# Mutating a minibinder against an HTH luxR-type domain-containing protein

The target is an HTH luxR-type domain-containing protein from Hyphomicrobiales.

Target sequence: MSCAEGCAMNHADRPSRIPLTRTELKCLRYVAQGWSDDEIGRSLILSRQEVESVLTNTINKLGTPNRSAAVAKADRLGLFSESLSGNPYPEATDHKKWS

Starting minibinder: SKLEELRRLFRRMGRNLDEAERRFLEFQAERFYELVRRSGEFNEEIVREFAEEAMRNYDSVVREDPVLREFSREDGENILRRMIRLSREVLSSQ

Predicted complex (target, then binder):
């Protein structure tokens, strides 16, 4: 039975850490501040459906049952203290392949 | 004009982006404006051409820019998808 977190194939992801995209982190941060989906969408120039999709993906990536739990987990993991510049997961996707 | 409306939307989009995201947005927006300028048209065919070129050239753009080297492909796809949606919304507005 294969390991759920890709521990066999690509070591870049042993961490199987939670690689939130920048958009996912921003949306979750606004949820933590009490913003509605409409307010988030106006701020980030996302449709309401896009906001819902992003947050659903975020909740699933964090392995939590709802937005409140996702916010709490992100806070515990220190994800909200990260700068808006730079990716804390340096090789989550790209490595020595050519374009 | 519709192109001016799109420029305004891309600037608003950039206000809440980090430095890497904003640099990627600005590069892709300038490419989009150049496609419109060369064709003389802003229509669905130009949006489609932009999307295809952006996907084709993605890796070379990201690898060649030090600010973007840590930019994930998913981060870039999120920016492009939003740009494409906004372009189509502007075309269909009014």
């Amino acid at each position: 039975m294969s390991c759920a977190e890709g521990c066999a194939m690509n070591h870049a992801d042993r961490p199987s850490r939670i690689p939130l995209t920048r958009t996912e982190l921003k949306c979750l941060r606004y949820v933590a501040q009490g913003w509605s989906d409409d307010e988030i969408g106006r701020s980030l120039i996302l449709s309401r459906q896009e906001v819902e999709s992003v947050l659903t993906n975020t909740i699933n990536k964090l392995g939590t049952p709802n937005r409140s739990a996702a916010v709490a987990k992100a806070d515990r993991l220190g994800l909200f203290s990260e700068s808006l510049s730079g990716n804390p997961y340096p090789e989550a996707t790209d490595h020595k392949k050519w374009s | 004009s519709k192109l001016e409306e799109l420029r305004r939307l891309f600037r608003r989009m950039g206000r809440n982006l980090d430095e890497a995201e904003r640099r990627f947005l600005e590069f892709q927006a300038e490419r989009f404006y150049e496609l419109v300028r060369r064709s003389g048209e802003f229509n669905e065919e130009i949006v489609r051409e932009f999307a295809e070129e952006a996907m084709r050239n993605y890796d070379s753009v990201v690898r060649e820019d030090p600010v973007l080297r840590e930019f994930s492909r998913e981060d870039g796809e999120n920016i492009l998808r939003r740009m494409i949606r906004l372009s189509r919304e502007v075309l269909s507005s009014q």

The structures and binding effects described here, however plausible, were computed rather than measured.

## Round 1: M13V/E70D

The binder's M13, in helix 1, rested against the target's I45, while its loop residue E70 only grazed the target's R22. In our computational screen, M13V/E70D was predicted to strengthen binding, and it became the template.

V13 and D70 kept those contacts, though the binder's D18 stopped packing against R22. Compact valine may fit beside I45 with less flexibility to lose than methionine, but neither mutation was tested alone.

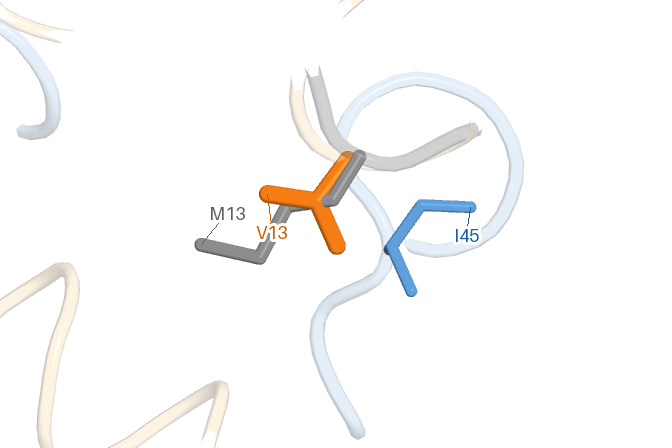
M13V near target I45, with the old binder overlaid on the new pose, the old side chain in gray, the new one in orange and target residues in blue. Dashes in these pictures mark polar contacts in a single prediction; the text counts only contacts that most of the models share.

## Round 2: R82E

R82, in helix 4, hydrogen-bonded to the target's T23 and L44 backbone and lay against its I45 and L46. In this binder, R82E sharply reduced predicted binding, so the template stayed.

The variant could not be placed reliably on the target. Glutamate is shorter, reverses the charge and cannot donate hydrogen bonds, so it probably could not replace arginine's network.

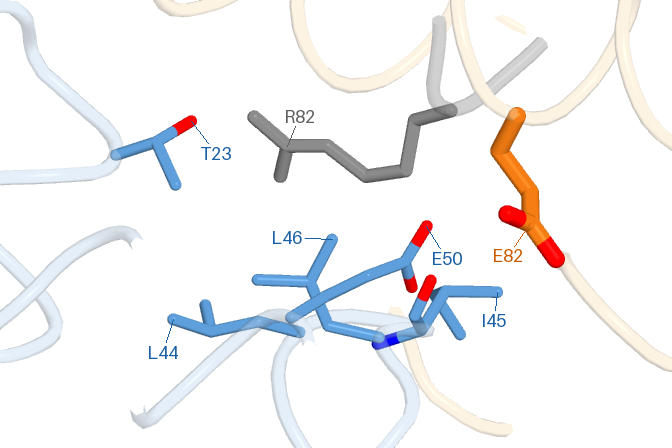
R82E with target T23, L44, I45, L46 and E50.

## Round 3: R82F

Next, the same arginine, with its mix of hydrogen bonds and packing, became phenylalanine. Versus the template, R82F was predicted to bind far worse and was dropped.

Again, no convincing pose emerged. An aromatic ring might suit the target's I45 and L46, but it offers nothing to T23 or the L44 backbone. Both substitutions suggest that this site needs a long hydrogen-bond donor.

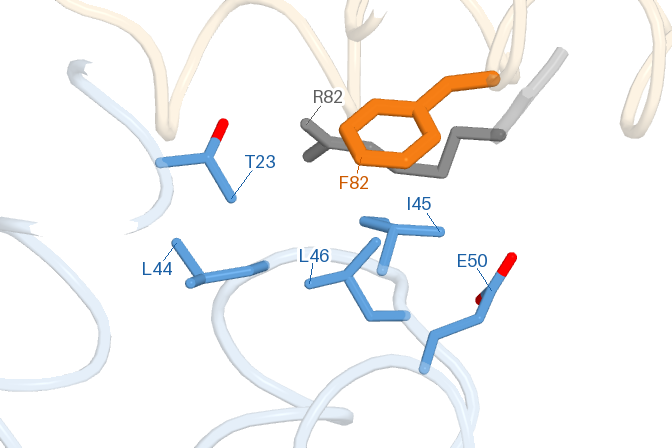
R82F with target T23, L44, I45, L46 and E50.

## Round 4: R12I

R12, in helix 1, leaned on the target's I45. R12I is worth a look because it severely impaired modelled binding, and it was not kept.

The variant's placement was uncertain. Isoleucine seems a natural partner for another isoleucine, but arginine's long, flexible stem may reach where a short, branched side chain cannot.

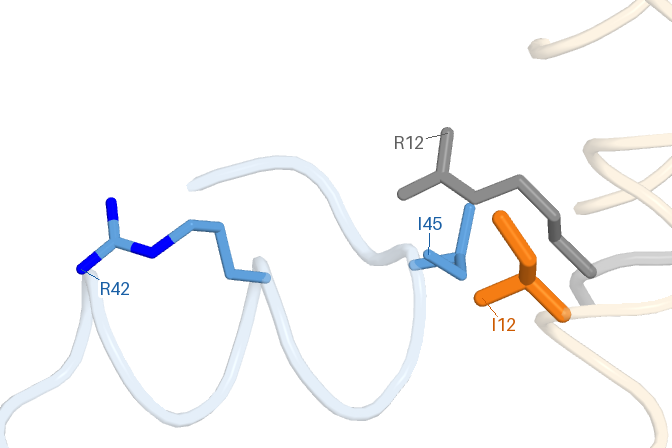
R12I with target R42 and I45.

## Round 5: E19R/E26M

Let's talk about E19R/E26M, both in helix 2, where E19 had no lasting contact and E26 packed against the target's W98. The pair hurt predicted binding and was set aside.

Neither R19 nor M26 engaged the target consistently. Losing the W98 contact or making the binder more positive could have mattered, but the two mutations' effects could not be separated.

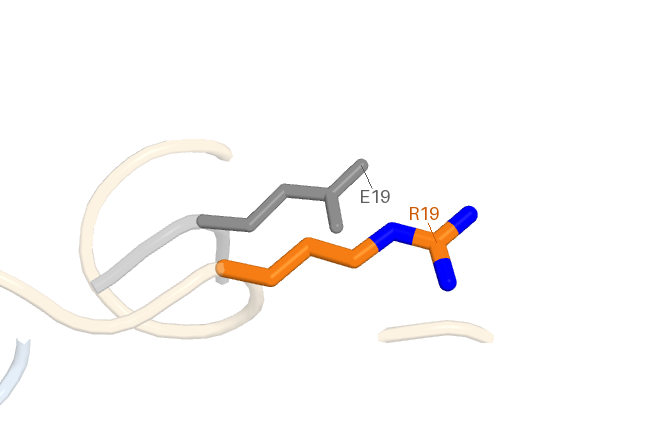
E19R, with no target residue close enough to draw.

## Round 6: E74R

E74, in helix 4, packed against the target's T21 and formed a salt bridge with its K61, despite sitting near the negatively charged E24. In our screen, E74R was predicted to weaken binding greatly and was discarded.

No dependable pose was found. Arginine might have paired with E24, but it would also face the positive K61, suggesting that the original salt bridge outweighed the nearby repulsion.

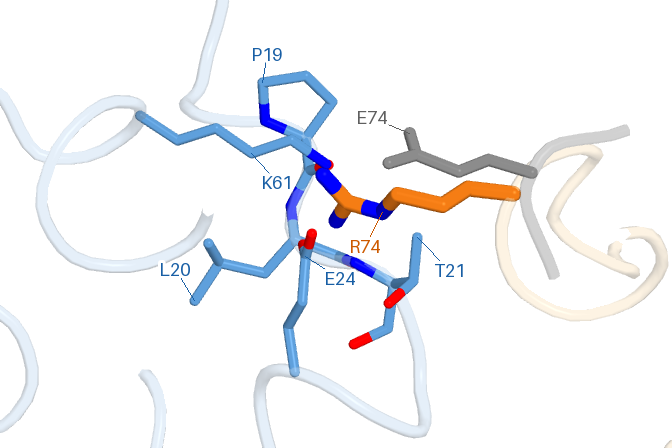
E74R overlaid on the earlier design's pose, with target P19, L20, T21, E24 and K61.

## Round 7: N16T

N16, in helix 1, hydrogen-bonded to the backbone of the target's S43 and used its own backbone to bond with the target's K26. In this binder, N16T boosted predicted binding and joined the template.

T16 kept the K26 bond and traded the S43 bond for packing against the target's L44. Threonine's methyl group may suit that hydrophobic neighbor better than asparagine's amide did.

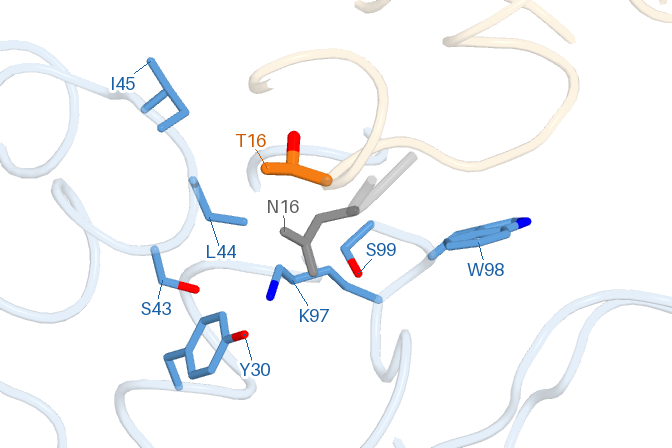
N16T with target Y30, S43, L44, I45, K97, W98 and S99.

## Round 8: D75E

D75, in helix 4, nestled against the target's T21 and R22, holding R22 through a salt bridge and a hydrogen bond to its backbone. Compared with the template, D75E was expected to bind much worse and was rejected.

E75 kept the polar contacts but no longer packed against R22. The binder's E74 gained a hydrogen bond to the target's N57, while its R82 lost packing against I45. The extra methylene may have disturbed a closely spaced fit.

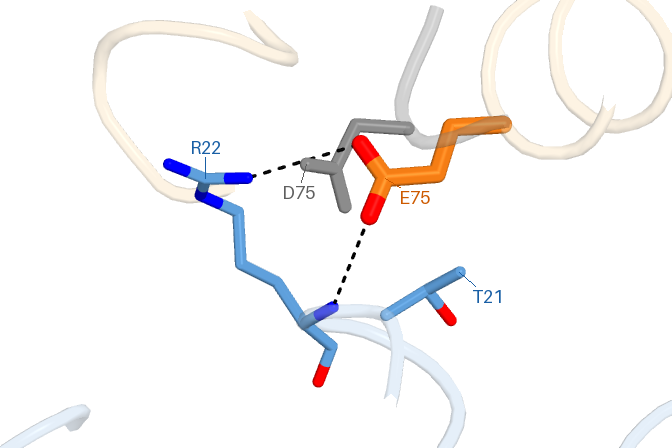
D75E with target T21 and R22.

## Round 9: E74Y

E74Y placed an aromatic ring where glutamate had touched the target's T21 and paired with its K61. It deserves a look because it badly impaired predicted binding, leaving the template unchanged.

The complex could not be modelled with confidence. Tyrosine and arginine are both bulkier than glutamate and both forfeit the K61 salt bridge, so size, charge or both probably mattered.

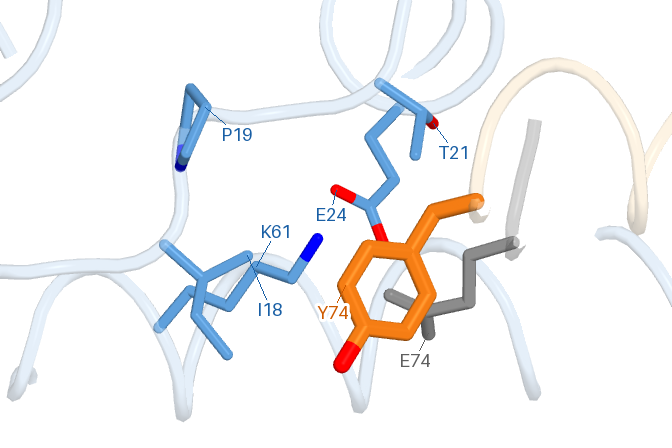
E74Y with target I18, P19, T21, E24 and K61.

## Round 10: T16S

Consider T16S, which removed a methyl group from the residue touching the target's L44 and bonding through its backbone to K26. It hurt modelled binding, so threonine stayed.

S16 retained both contacts, and the binder's R12 even gained packing against the target's I45. The contacts alone did not explain the decline, although a snugger fit from the methyl would account for threonine beating both serine and asparagine.

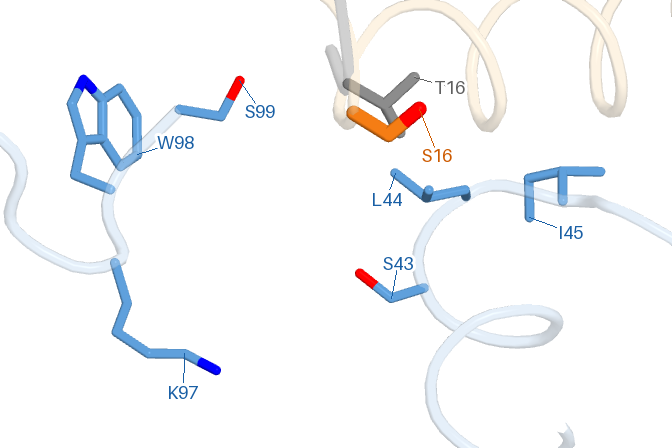
T16S with target S43, L44, I45, K97, W98 and S99.

## Round 11: R12F/E19D

In this template, R12 only brushed the target's I45, and E19 had no regular partner. In our screen, R12F/E19D was predicted to weaken binding drastically and went no further.

The pair yielded no trustworthy pose. R12F is a suspect, given that isoleucine also fared badly there, but a contribution from E19D could not be excluded.

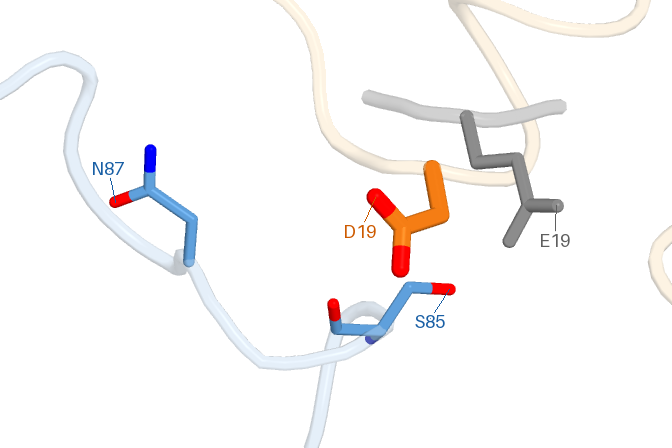
E19D with target S85 and N87.

## Round 12: L17V

L17, in the loop after helix 1, made only glancing contact with the target's K26. In this binder, L17V boosted predicted binding and was carried forward.

V17 touched K26 just as lightly, so the contacts offered no explanation. A beta-branched residue might help hold the loop in a useful shape.

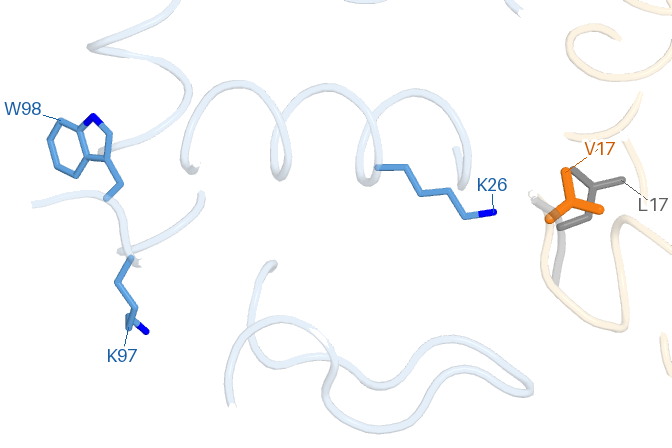
L17V with target K26, K97 and W98.

## Round 13: E26D

By this point, E26 in helix 2 had no persistent contact with the target. Versus the template, E26D was predicted to bind about equally well, and glutamate was retained.

D26 found no partner either. Shortening a largely unengaged side chain while preserving its charge apparently changed little.

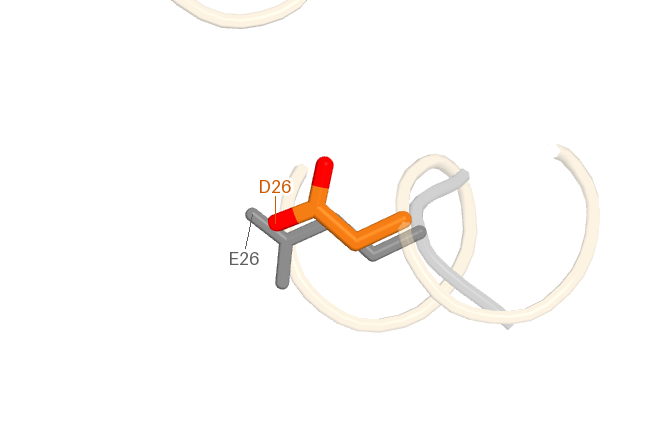
E26D, with no target residue close enough to draw.

## Round 14: K2I

K2, at the start of helix 1, made no sustained contact with the target. K2I is of interest because it impaired predicted binding, and it was left out.

I2 also stayed clear of the target, so any cause was probably indirect, such as a change in the binder's charge or helix stability.

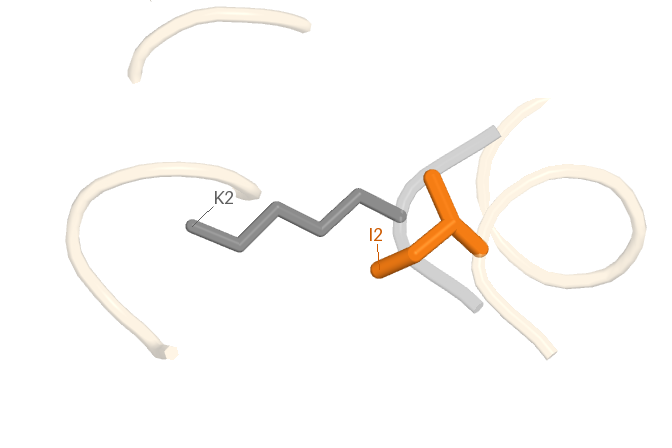
K2I, with no target residue close enough to draw.

## Round 15: D75E

Let's return to D75E, now in the template carrying V17, where D75 still gripped the target's R22 and touched T21. It hurt predicted binding heavily and was not adopted.

E75 preserved those contacts, and the binder's E74 again bonded to the target's N57. However, the binder's E21 lost its salt bridge to K26, N78 its packing against T23, and R82 its packing against I45. The longer side chain seemed to fit at its neighbors' expense.

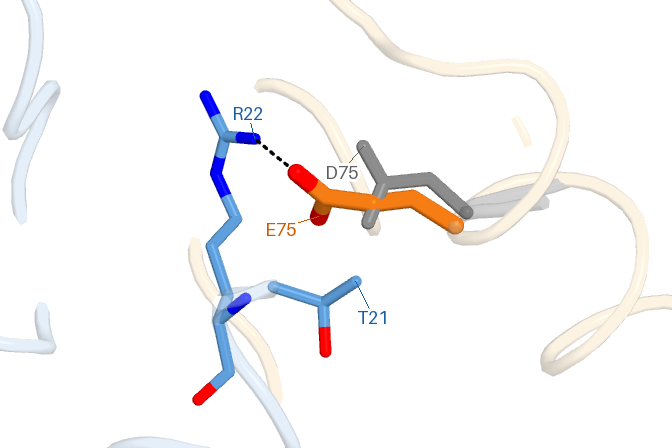
D75E with target T21 and R22, the old binder overlaid on the new pose.

## Round 16: F71L

F71, in the loop before helix 4, skimmed the target's R22. In our screen, F71L was predicted to weaken binding substantially, so phenylalanine remained.

L71 actually packed more clearly against R22, which left the loss unexplained by contacts. The aromatic ring may have supported the binder's own structure.

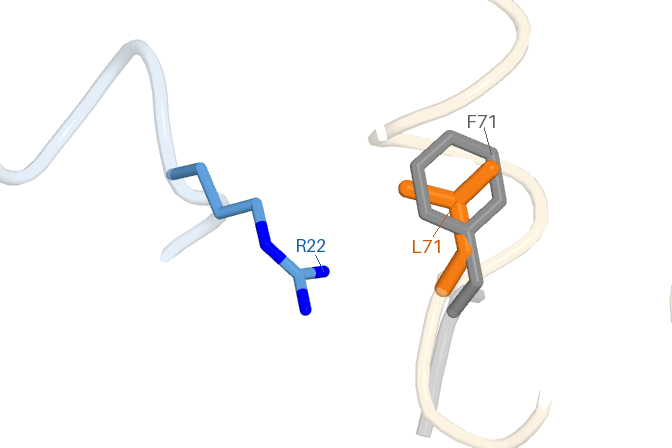
F71L with target R22, the old binder overlaid on the new pose.

## Round 17: L86A

L86, in helix 4, sat against the target's I45. In this binder, L86A steeply reduced predicted binding and was abandoned.

The variant had no well-defined pose. Alanine was probably too small to cover I45, leaving a gap in the hydrophobic patch shared with the binder's V13 and R82.

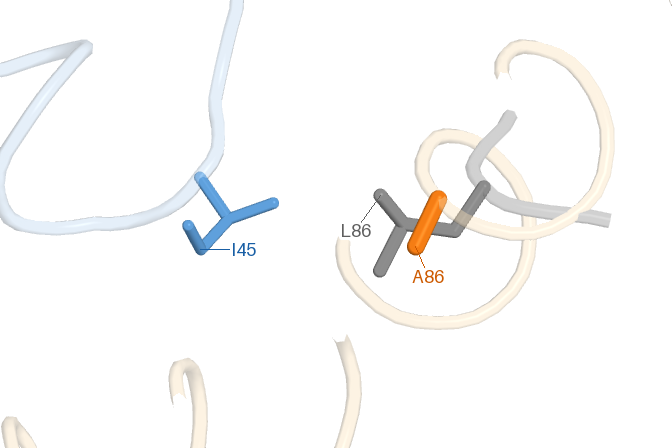
L86A with target I45.

## Round 18: R81Q

R81, in helix 4, had only marginal contact with the target's E50. Versus the template, R81Q was predicted to bind better and took its place.

Q81 stayed at the edge of E50, but the binder's pose shifted. Removing a positive charge beside its R82 and R85 may have allowed a better arrangement, though no new contact at position 81 accounted for the gain.

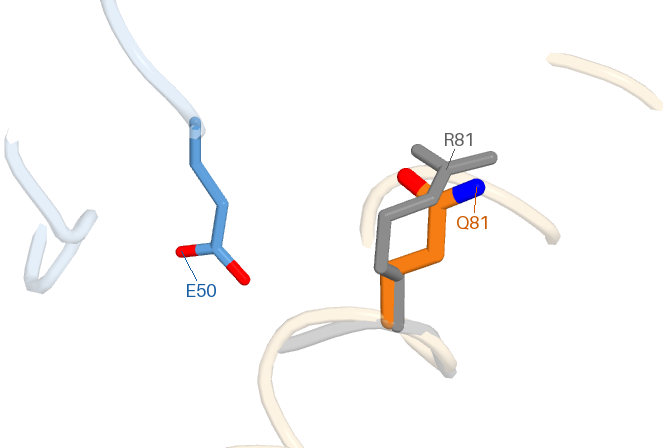
R81Q with target E50, the old binder overlaid on the new pose.

## Round 19: D75E

D75E was tested in the Q81 template, where D75 still packed against the target's T21 and R22 and made its polar contacts with R22. It merits a look because it impaired predicted binding, though less severely than before, and aspartate stayed.

E75 reproduced the contacts, but the pose moved. In every template tested, matching the charge was not enough, which suggests that aspartate's length set the preferred spacing.

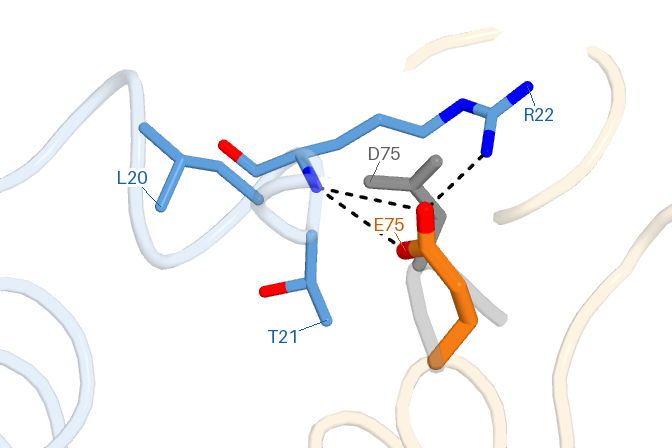
D75E with target L20, T21 and R22.

## What this target wants from a binder

The best design carried M13V, N16T, L17V, E70D and R81Q. It was predicted to bind far better than the starting design, with a confidently modelled interface.

Final sequence: SKLEELRRLFRRVGRTVDEAERRFLEFQAERFYELVRRSGEFNEEIVREFAEEAMRNYDSVVREDPVLRDFSREDGENILQRMIRLSREVLSSQ

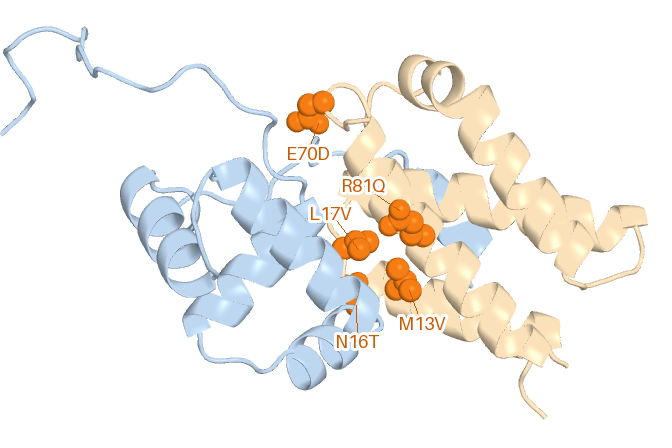
The final complex, with the target in pale blue, the binder in pale orange and side chains that differ from the start as orange spheres.

The predictions favor keeping helix 4 as the anchor. The binder needs a short acid at D75 for the target's R22, an acid at E74 for K61, and a long hydrogen-bond donor at R82 for T23 and the L44 backbone. L86 supplies hydrophobic bulk against the target's I45, joined by V13 from helix 1, while T16 suits the adjacent L44.

Other modelled contacts were never mutated. The binder's N78 bonded to T21, R85 paired with E50, D18 and E21 flanked R22, and F10, R11 and L25 gathered around W98. The binder's E26 also met W98 in the final model, although that contact came and went.

The predictions argue against lengthening D75, shrinking L86 or T16, or replacing E74 and R82 with residues that lack their charge. They also favor retaining K2, R12 and F71, despite little or no direct contact. The predicted gains came from modest changes around that anchor, including V17 and Q81 at the rim of the interface.